Designing a minibinder against ClpC1 from Posidoniimonas polymericola

The binder covers a patch of helices and adjoining loops on ClpC1, the ATP-binding subunit of the ATP-dependent Clp protease. The surface mixes leucine, isoleucine and cysteine side chains with polar and charged ones. All structures and binding changes here are a computational model's predictions, not experimental observations.

Target sequence: MVKPEKMTDRSRRVLAMAGEEANARGADAVEPQHLLLGLLRDQGLAQCALGNAAGLDYEKYSATLPHPNDQGGPQRELPFSEQSQSALDAAIEELSPLGHNYVGTEHLLLGLARESGGAESLDLASLGTSFSEIRAEVYGILGHDVPQ

Starting binder, 94 residues: QSKLSKYVVFEIKNAEYVENAKYENLEIVKKGDSAIVKVRVTPELDLSKIKNLIFKEFGKKPMSSELVEQIEELVDKINKVHEKLKKIEEELKR

Computed backbone of the complex, before any changes:
Amino acid sequence: MVKPEKMTDRSRRVLAMAGEEANARGADAVEPQHLLLGLLRDQGLAQCALGNAAGLDYEKYSATLPHPNDQGGPQRELPFSEQSQSALDAAIEELSPLGHNYVGTEHLLLGLARESGGAESLDLASLGTSFSEIRAEVYGILGHDVPQ
Amino acid sequence: QSKLSKYVVFEIKNAEYVENAKYENLEIVKKGDSAIVKVRVTPELDLSKIKNLIFKEFGKKPMSSELVEQIEELVDKINKVHEKLKKIEEELKR
Repeated sequence: MVKPEKMTDRSRRVLAMAGEEANARGADAVEPQHLLLGLLRDQGLAQCALGNAAGLDYEKYSATLPHPNDQGGPQRELPFSEQSQSALDAAIEELSPLGHNYVGTEHLLLGLARESGGAESLDLASLGTSFSEIRAEVYGILGHDVPQ
Repeated sequence: QSKLSKYVVFEIKNAEYVENAKYENLEIVKKGDSAIVKVRVTPELDLSKIKNLIFKEFGKKPMSSELVEQIEELVDKINKVHEKLKKIEEELKR
């Protein structure tokens, strides 16, 4: 589980936006697709990486998902699904290769992309990308050599 | 041709390695160990291109968490100004 005291304010905001997206769609849990929507809605580093790797923006990706608003209720604090928790745990693991001691949106994206290869709710190949391509973009933006 | 524009001027501290750069709608000027980033924002601005150029110039060396946070703060200001200008453009169409 990601430790809140090490997360950046931007990362906390991304998770909050993912919760909003899940609520708007009447979901019972925050799923990987909601995490992706949060990253795209943030319009920062992670959105740039996704744009470069897959041509994604919030509008394009949200159009592939169930339409919100008809089924959304009051904002509830939703649990993360098992798949979303795996992505968050993977985000923590992505700190070490970068030598980082904080969890930023770049790490949330890396964790999500790493754990999404087999997830029913998020299929990177159908979006025209891969974990390897997303990692290369994140590392390039951060000024790091891409690991082999 | 849009006449709507506004400049975002932002200081990035602890960036002494960054060089002067000039692009359409973006200028980066080194000032000591800081860099002054000046962005001309219009409703038509390609936000992805501007953000990528900013990250490219500051990402020539591995970025610290403090540098990433400052750049993301600059990006937030650009996004907000862009949104405001788009809303003004919409209002002028009424």

The binder meets this surface with its first helix, its second helix and the loop between them. Every edit is to the binder, and residues on the other chain are marked as the target's. Each round modifies the running best, initially the starting design.

Round 1. V75→I enlarges a second-helix valine that only grazes target Q43 and G44. Think of it as a predicted upgrade to binding, and it is carried forward. Isoleucine grazes the same residues, while binder E72 stops resting against target L45. The extra carbon may fill space better, but the contacts do not explain the gain.

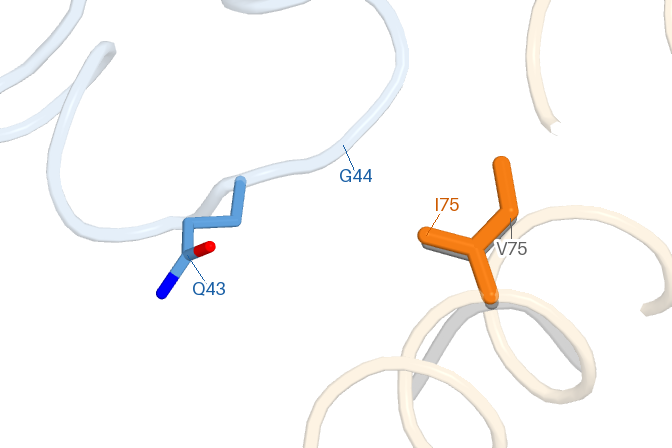
V75→I beside target Q43 and G44, with the old side chain in gray, the new one in orange and target residues in blue. Only one of the repeated predictions is pictured each time, with dashes for its possible hydrogen bonds; the text counts only contacts that most of the models share.

Round 2. D76→T/N79→F alters the second helix, where D76 forms a salt bridge with target R10, and N79 lies against target Q43 and hydrogen-bonds to its backbone. The pair is expected to weaken binding and is dropped. Threonine offers R10 only a neutral hydrogen bond, and phenylalanine leans on Q43 without bonding to it. Either loss could be responsible, and new hydrogen bonds from binder K51 and M63 apparently do not compensate.

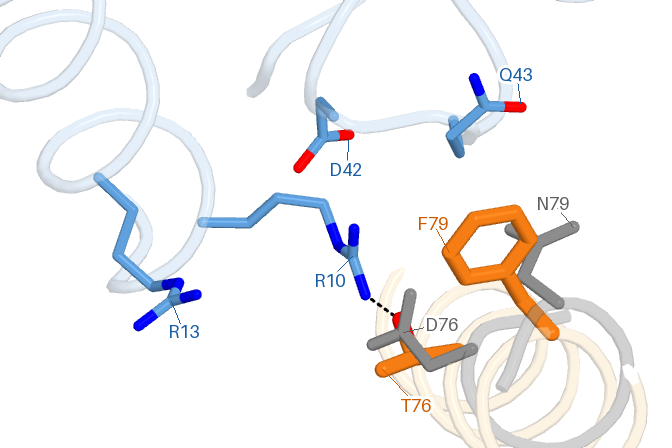
D76→T/N79→F with target R10, R13, D42 and Q43.

Round 3. F55→V/M63→W changes a first-helix ring that sits against target L45, C48 and I141, and a loop methionine that touches target L142 and shares a backbone hydrogen bond with it. According to the prediction, this variant binds far worse than the running best, so it is discarded. Valine reaches only I141, while tryptophan keeps the backbone bond and spreads over L45, I141 and L142. Valine may be too short for this hydrophobic patch, or tryptophan may crowd it.

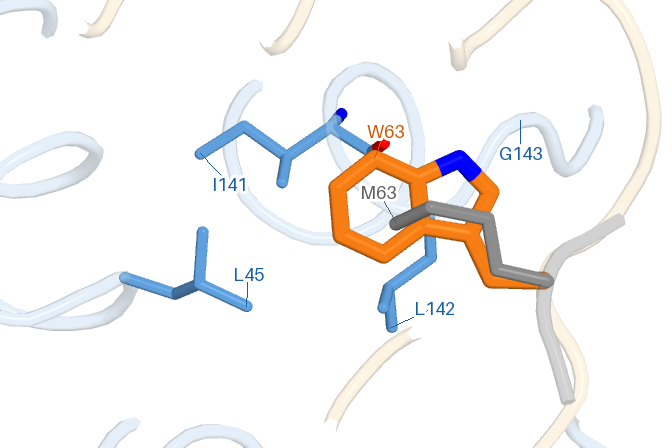
M63→W with target L45, I141, L142 and G143.

Round 4. F55→L/N79→T replaces the same ring over target L45, C48 and I141, along with the asparagine bonded to target Q43. The computed outcome is a less stable complex, and neither edit is kept. Leucine retains all of the ring's partners, whereas threonine loses the hydrogen bond and hardly reaches Q43. That is the visible loss, though the paired test cannot assign blame.

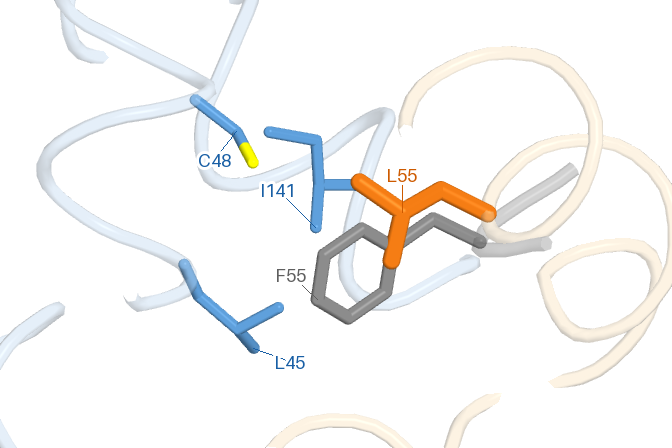
F55→L with target L45, C48 and I141.

Round 5. K51→Y/K61→L exchanges two lysines. K51, in the first helix, lies along target C48 and hydrogen-bonds to the backbone of target Q43, while K61, in the loop, brushes target L142 and G143. Think of this pair as a large predicted downgrade, which is rejected. The model cannot place the variant reliably, so there are no new contacts to read. K51 had more to lose, but either edit could contribute.

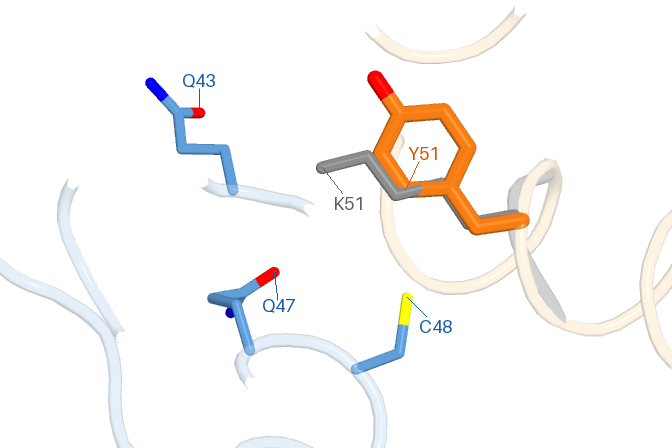
K51→Y, laid onto the earlier design's pose, with target Q43, Q47 and C48.

Round 6. G59→S/S65→H edits a loop glycine in faint contact with target I141 and G143, and a second-helix serine against target Y102. The pair is expected to improve binding and joins the running best. S59 skims target G140 through G143, and H65 stays against Y102, although binder N79 loses its hydrogen bond to target Q43. A histidine ring plausibly covers the tyrosine better than a serine can, but this round does not separate the edits.

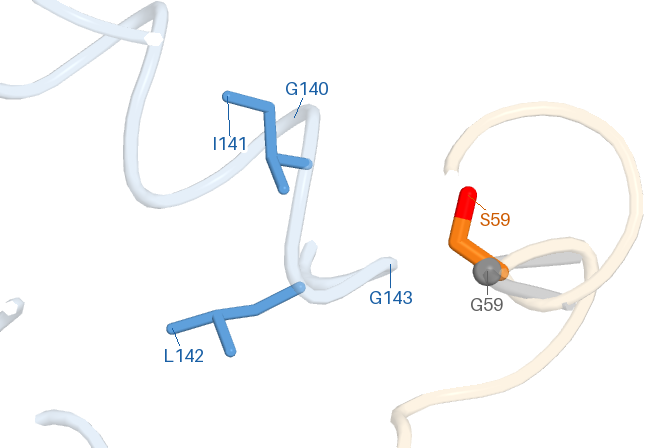
G59→S with target G140, I141, L142 and G143.

Round 7. N52→T changes the first-helix asparagine that hydrogen-bonds to the target's own N52. According to the prediction, the variant binds worse than the running best, and asparagine stays. Threonine keeps that bond, and new ones form from binder K51 and S59. However, K51 leaves target C48, and binder P62 leaves target G143. The shorter, branched side chain may shift how the binder sits, at a cost to packing nearby.

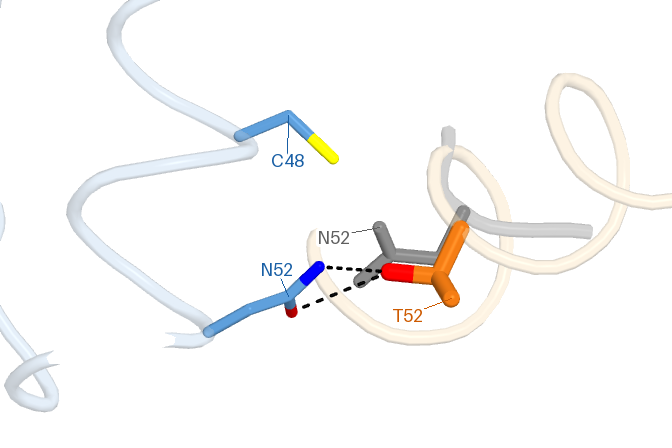
N52→T with target C48 and N52.

Round 8. S48→L/V68→I enlarges a first-helix serine with no lasting target contact and a second-helix valine that just reaches target L45 and L142. The predicted outcome is a more stable complex, and both edits are adopted. Binder L48 now covers target C48 and G51, I68 settles against target L142, and N79 regains its bond to the target Q43 backbone. Both edits probably bury more nonpolar surface, though their shares of the gain are unknown.

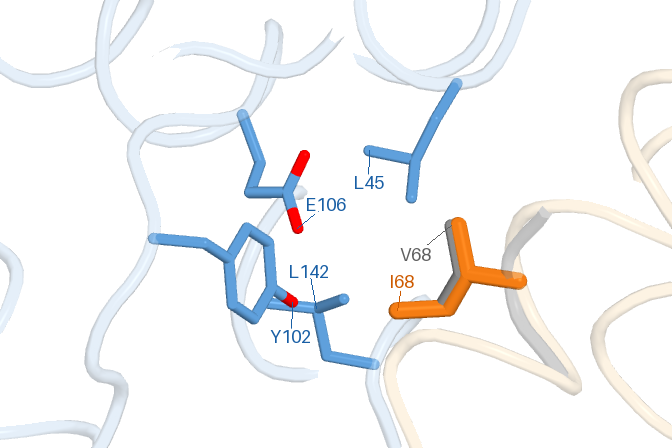
V68→I with target L45, Y102, E106 and L142.

Round 9. F55→L, now alone, replaces the ring against target L45, C48 and I141. Think of it as a neutral edit for predicted binding, so phenylalanine remains. Leucine reaches the same residues. Elsewhere, binder E72 trades its hydrogen bond to the target L45 backbone for packing against that residue, and H65 loses a contact it has made with target T8. Position 55 seems to need hydrophobic reach more than an aromatic ring.

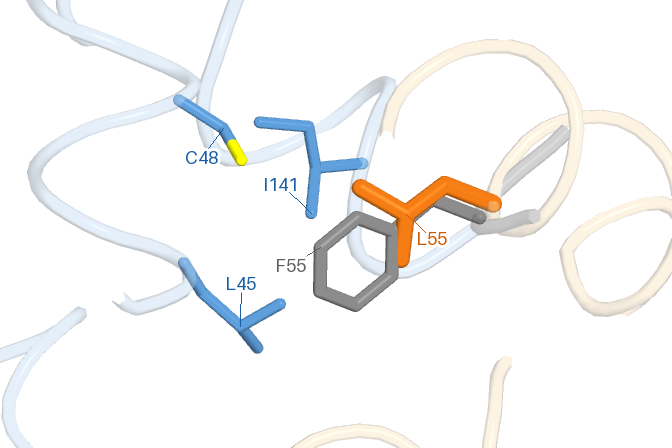
F55→L with target L45, C48 and I141.

Round 10. S59→G reverts the loop serine that skims target G140 through G143. It is expected to leave binding about as is, and the running best keeps serine. Glycine lightly touches the same stretch, apart from L142. Since the serine appears dispensable, H65 is the likelier source of the gain in round 6.

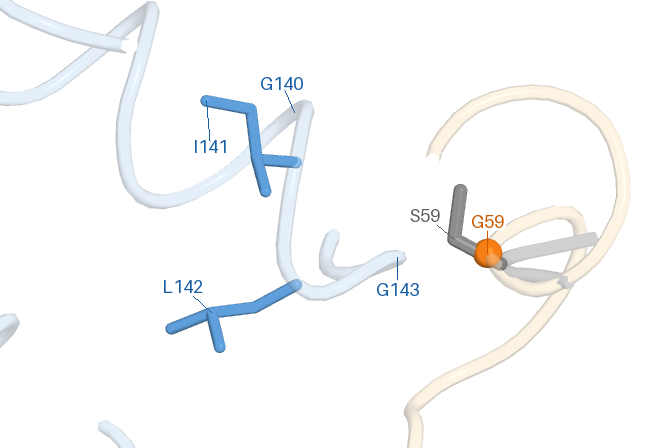
S59→G with target G140, I141, L142 and G143.

Round 11. L48→M/N52→Y changes the leucine over target C48 and G51 and the asparagine bonded to target N52. According to the prediction, this variant binds worse than the running best, and it is set aside. Methionine keeps the leucine's partners and adds target Q47, but tyrosine loses the hydrogen bond and only grazes target C48 and N52. Together with round 7, this suggests that asparagine's size and shape suit the site, although methionine may share the blame.

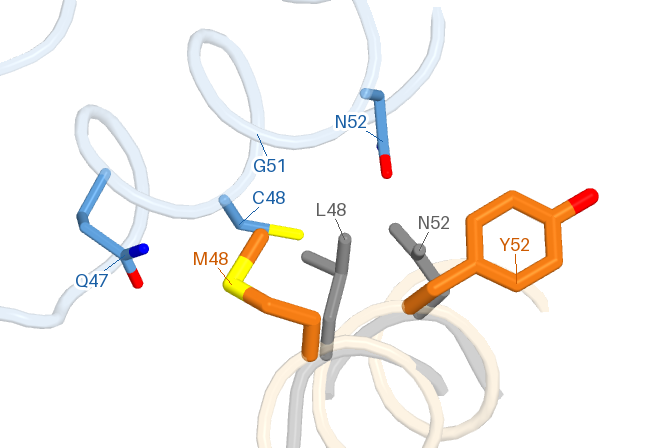
L48→M/N52→Y with target Q47, C48, G51 and N52.

Round 12. L48→M/K51→R pairs the same edit over target C48 and G51 with a change to the lysine, which by now hydrogen-bonds to target Q47 as well as the Q43 backbone while lying along C48. The modelled outcome is a destabilized complex, so neither edit survives. Methionine holds the leucine's contacts, but arginine keeps only the Q47 bond. Binder P62 and N79 also lose packing against target G143 and Q43, respectively. Positive charge alone seems insufficient at position 51, though methionine's effect is again not isolated.

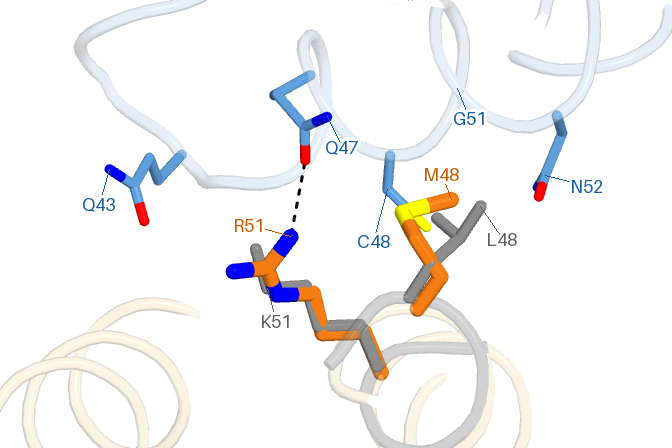
L48→M/K51→R with target Q43, Q47, C48, G51 and N52.

Round 13. F10→Y/E89→D edits the first strand and the far end of the second helix, where neither residue holds a target contact. Think of the pair as neutral in the prediction, and it is not retained. The new side chains also stay clear of the target, as expected for conservative changes away from the interface.

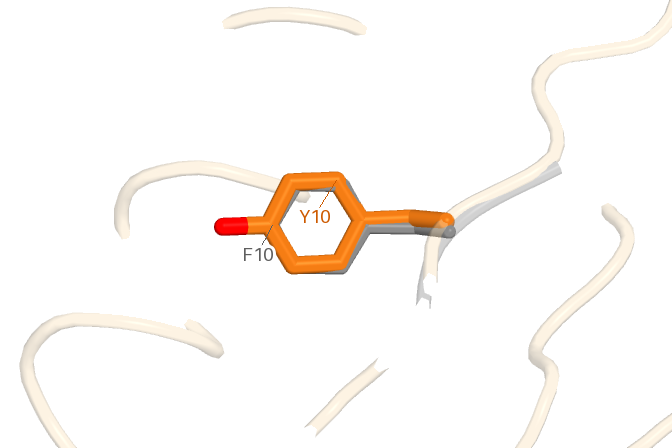
F10→Y, with no target residue near enough to draw.

Round 14. K51→Y, this time alone, replaces the lysine that engages target Q43, Q47 and C48. It is expected to weaken binding, and lysine stays. Tyrosine makes neither hydrogen bond and only brushes C48, while binder H65 and N79 lose packing against target T8 and Q43, respectively. A rigid ring probably cannot follow the lysine's path. This edit may therefore account for part of the loss in round 5.

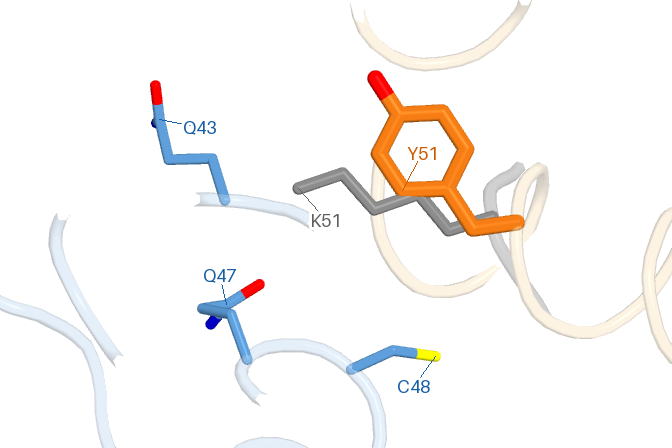
K51→Y with target Q43, Q47 and C48.

Round 15. S5→K/N79→T changes a loop serine that does not engage the target and the asparagine bonded to the target Q43 backbone. According to the prediction, the variant binds much like the running best, which stands. K5 finds no partner, and T79 scarcely touches Q43. The hydrogen bond thus looks optional here. Both edits of round 4 have now been tolerated in a later design, so that loss may reflect their combination or the earlier background.

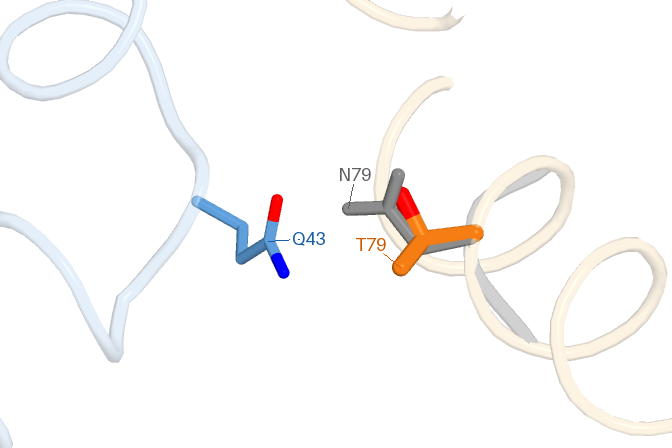
N79→T with target Q43.

Round 16. K51→L puts a nonpolar side chain in place of the lysine that bonds to target Q43 and Q47 and lies along target C48. The predicted outcome is a less stable complex, and the edit is dropped. Leucine forms no hydrogen bonds and makes only faint contact with C48, while binder H65 and N79 lose the same packing as with tyrosine. Lysine's slender chain and terminal amine appear to work together, and no replacement tried reproduces both roles.

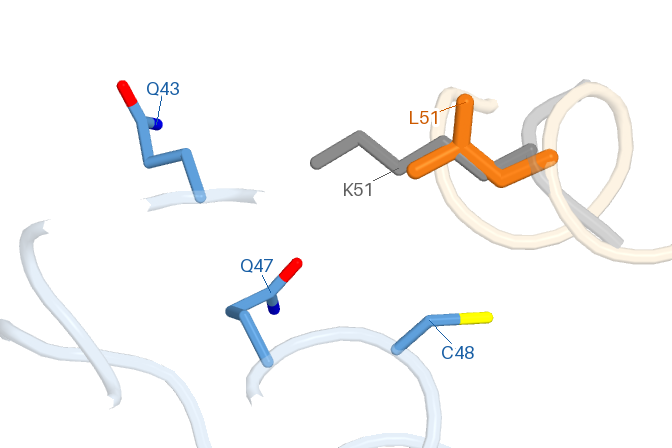
K51→L with target Q43, Q47 and C48.

Round 17. I68→Y/D76→E enlarges the isoleucine against target L142 and lengthens the aspartate paired with target R10. Think of this as a predicted downgrade, which is not carried forward. Tyrosine touches target L45, E106 and L142, and E76 keeps the salt bridge. However, binder E72, which sits between them, loses its own salt bridge and backbone hydrogen bond to R10, and H65 leaves target T8. Either larger side chain could be displacing E72, so wider contact need not mean a better fit.

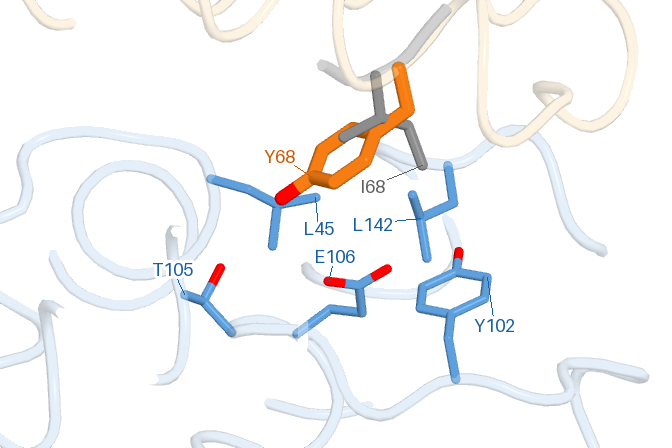
I68→Y with target L45, Y102, T105, E106 and L142.

Round 18. F55→V/E72→R shrinks the ring over target L45, C48 and I141 and reverses a charge. E72 meets target R10 through packing, a salt bridge and a backbone hydrogen bond, and also bonds to the target L45 backbone, despite lying near the acidic target D42. The pair is expected to weaken binding greatly and is rejected. No dependable binding pose emerges. Arginine would likely repel R10, and valine fell short of L45 and C48 in round 3, so both edits are suspect.

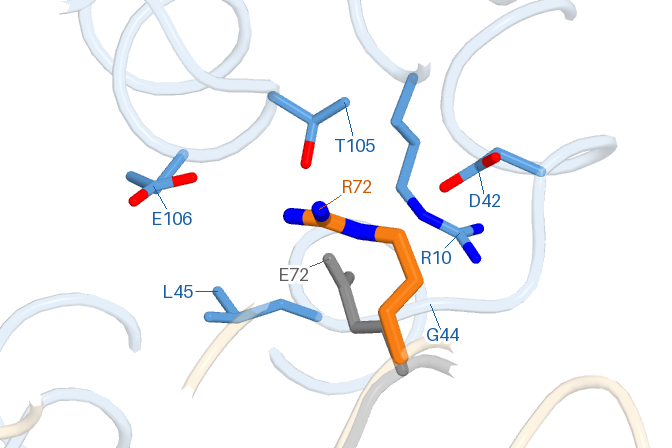
E72→R, laid onto the earlier design's pose, with target R10, D42, G44, L45, T105 and E106.

The best design overall comes from round 8 and carries S48→L/G59→S/S65→H/V68→I/V75→I. It is predicted to bind far better than the starting design, with a confidently modelled interface.

Final binder: QSKLSKYVVFEIKNAEYVENAKYENLEIVKKGDSAIVKVRVTPELDLLKIKNLIFKEFSKKPMSHELIEQIEELIDKINKVHEKLKKIEEELKR

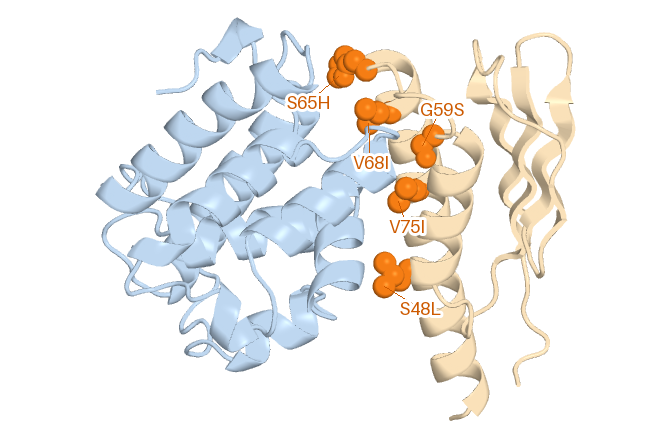
The final complex, with the target in pale blue, the binder in pale orange and the side chains that differ from the start as orange spheres.

For this target, the predictions favor a well-fitted hydrophobic center bordered by specific polar contacts. Binder position 55 needs phenylalanine or leucine to span target L45, C48 and I141. Leucine at 48 and isoleucine at 68, favored as a pair, extend that coverage to target G51 and L142. Histidine at 65 suits target Y102 and T8, and isoleucine is preferred to valine at 75 for reasons the contacts leave unclear. In the loop, P62 and M63 hold the target's L142 to H144 stretch, though neither was tested alone.

Around the border, the predictions favor lysine at binder position 51 for target Q43, Q47 and C48, and asparagine at 52 for target N52. They also support keeping the acidic E72 and D76 facing target R10, although that evidence comes from paired edits. Position 59 tolerates glycine, and 79 tolerates threonine in the improved design.

The clearest edits to avoid are tyrosine or leucine at 51 and threonine at 52. Valine at 55, methionine at 48, arginine at 51 or 72, and bulky aromatics at 52, 63, 68 or 79 also deserve caution, though they appear only in pairs predicted to weaken binding.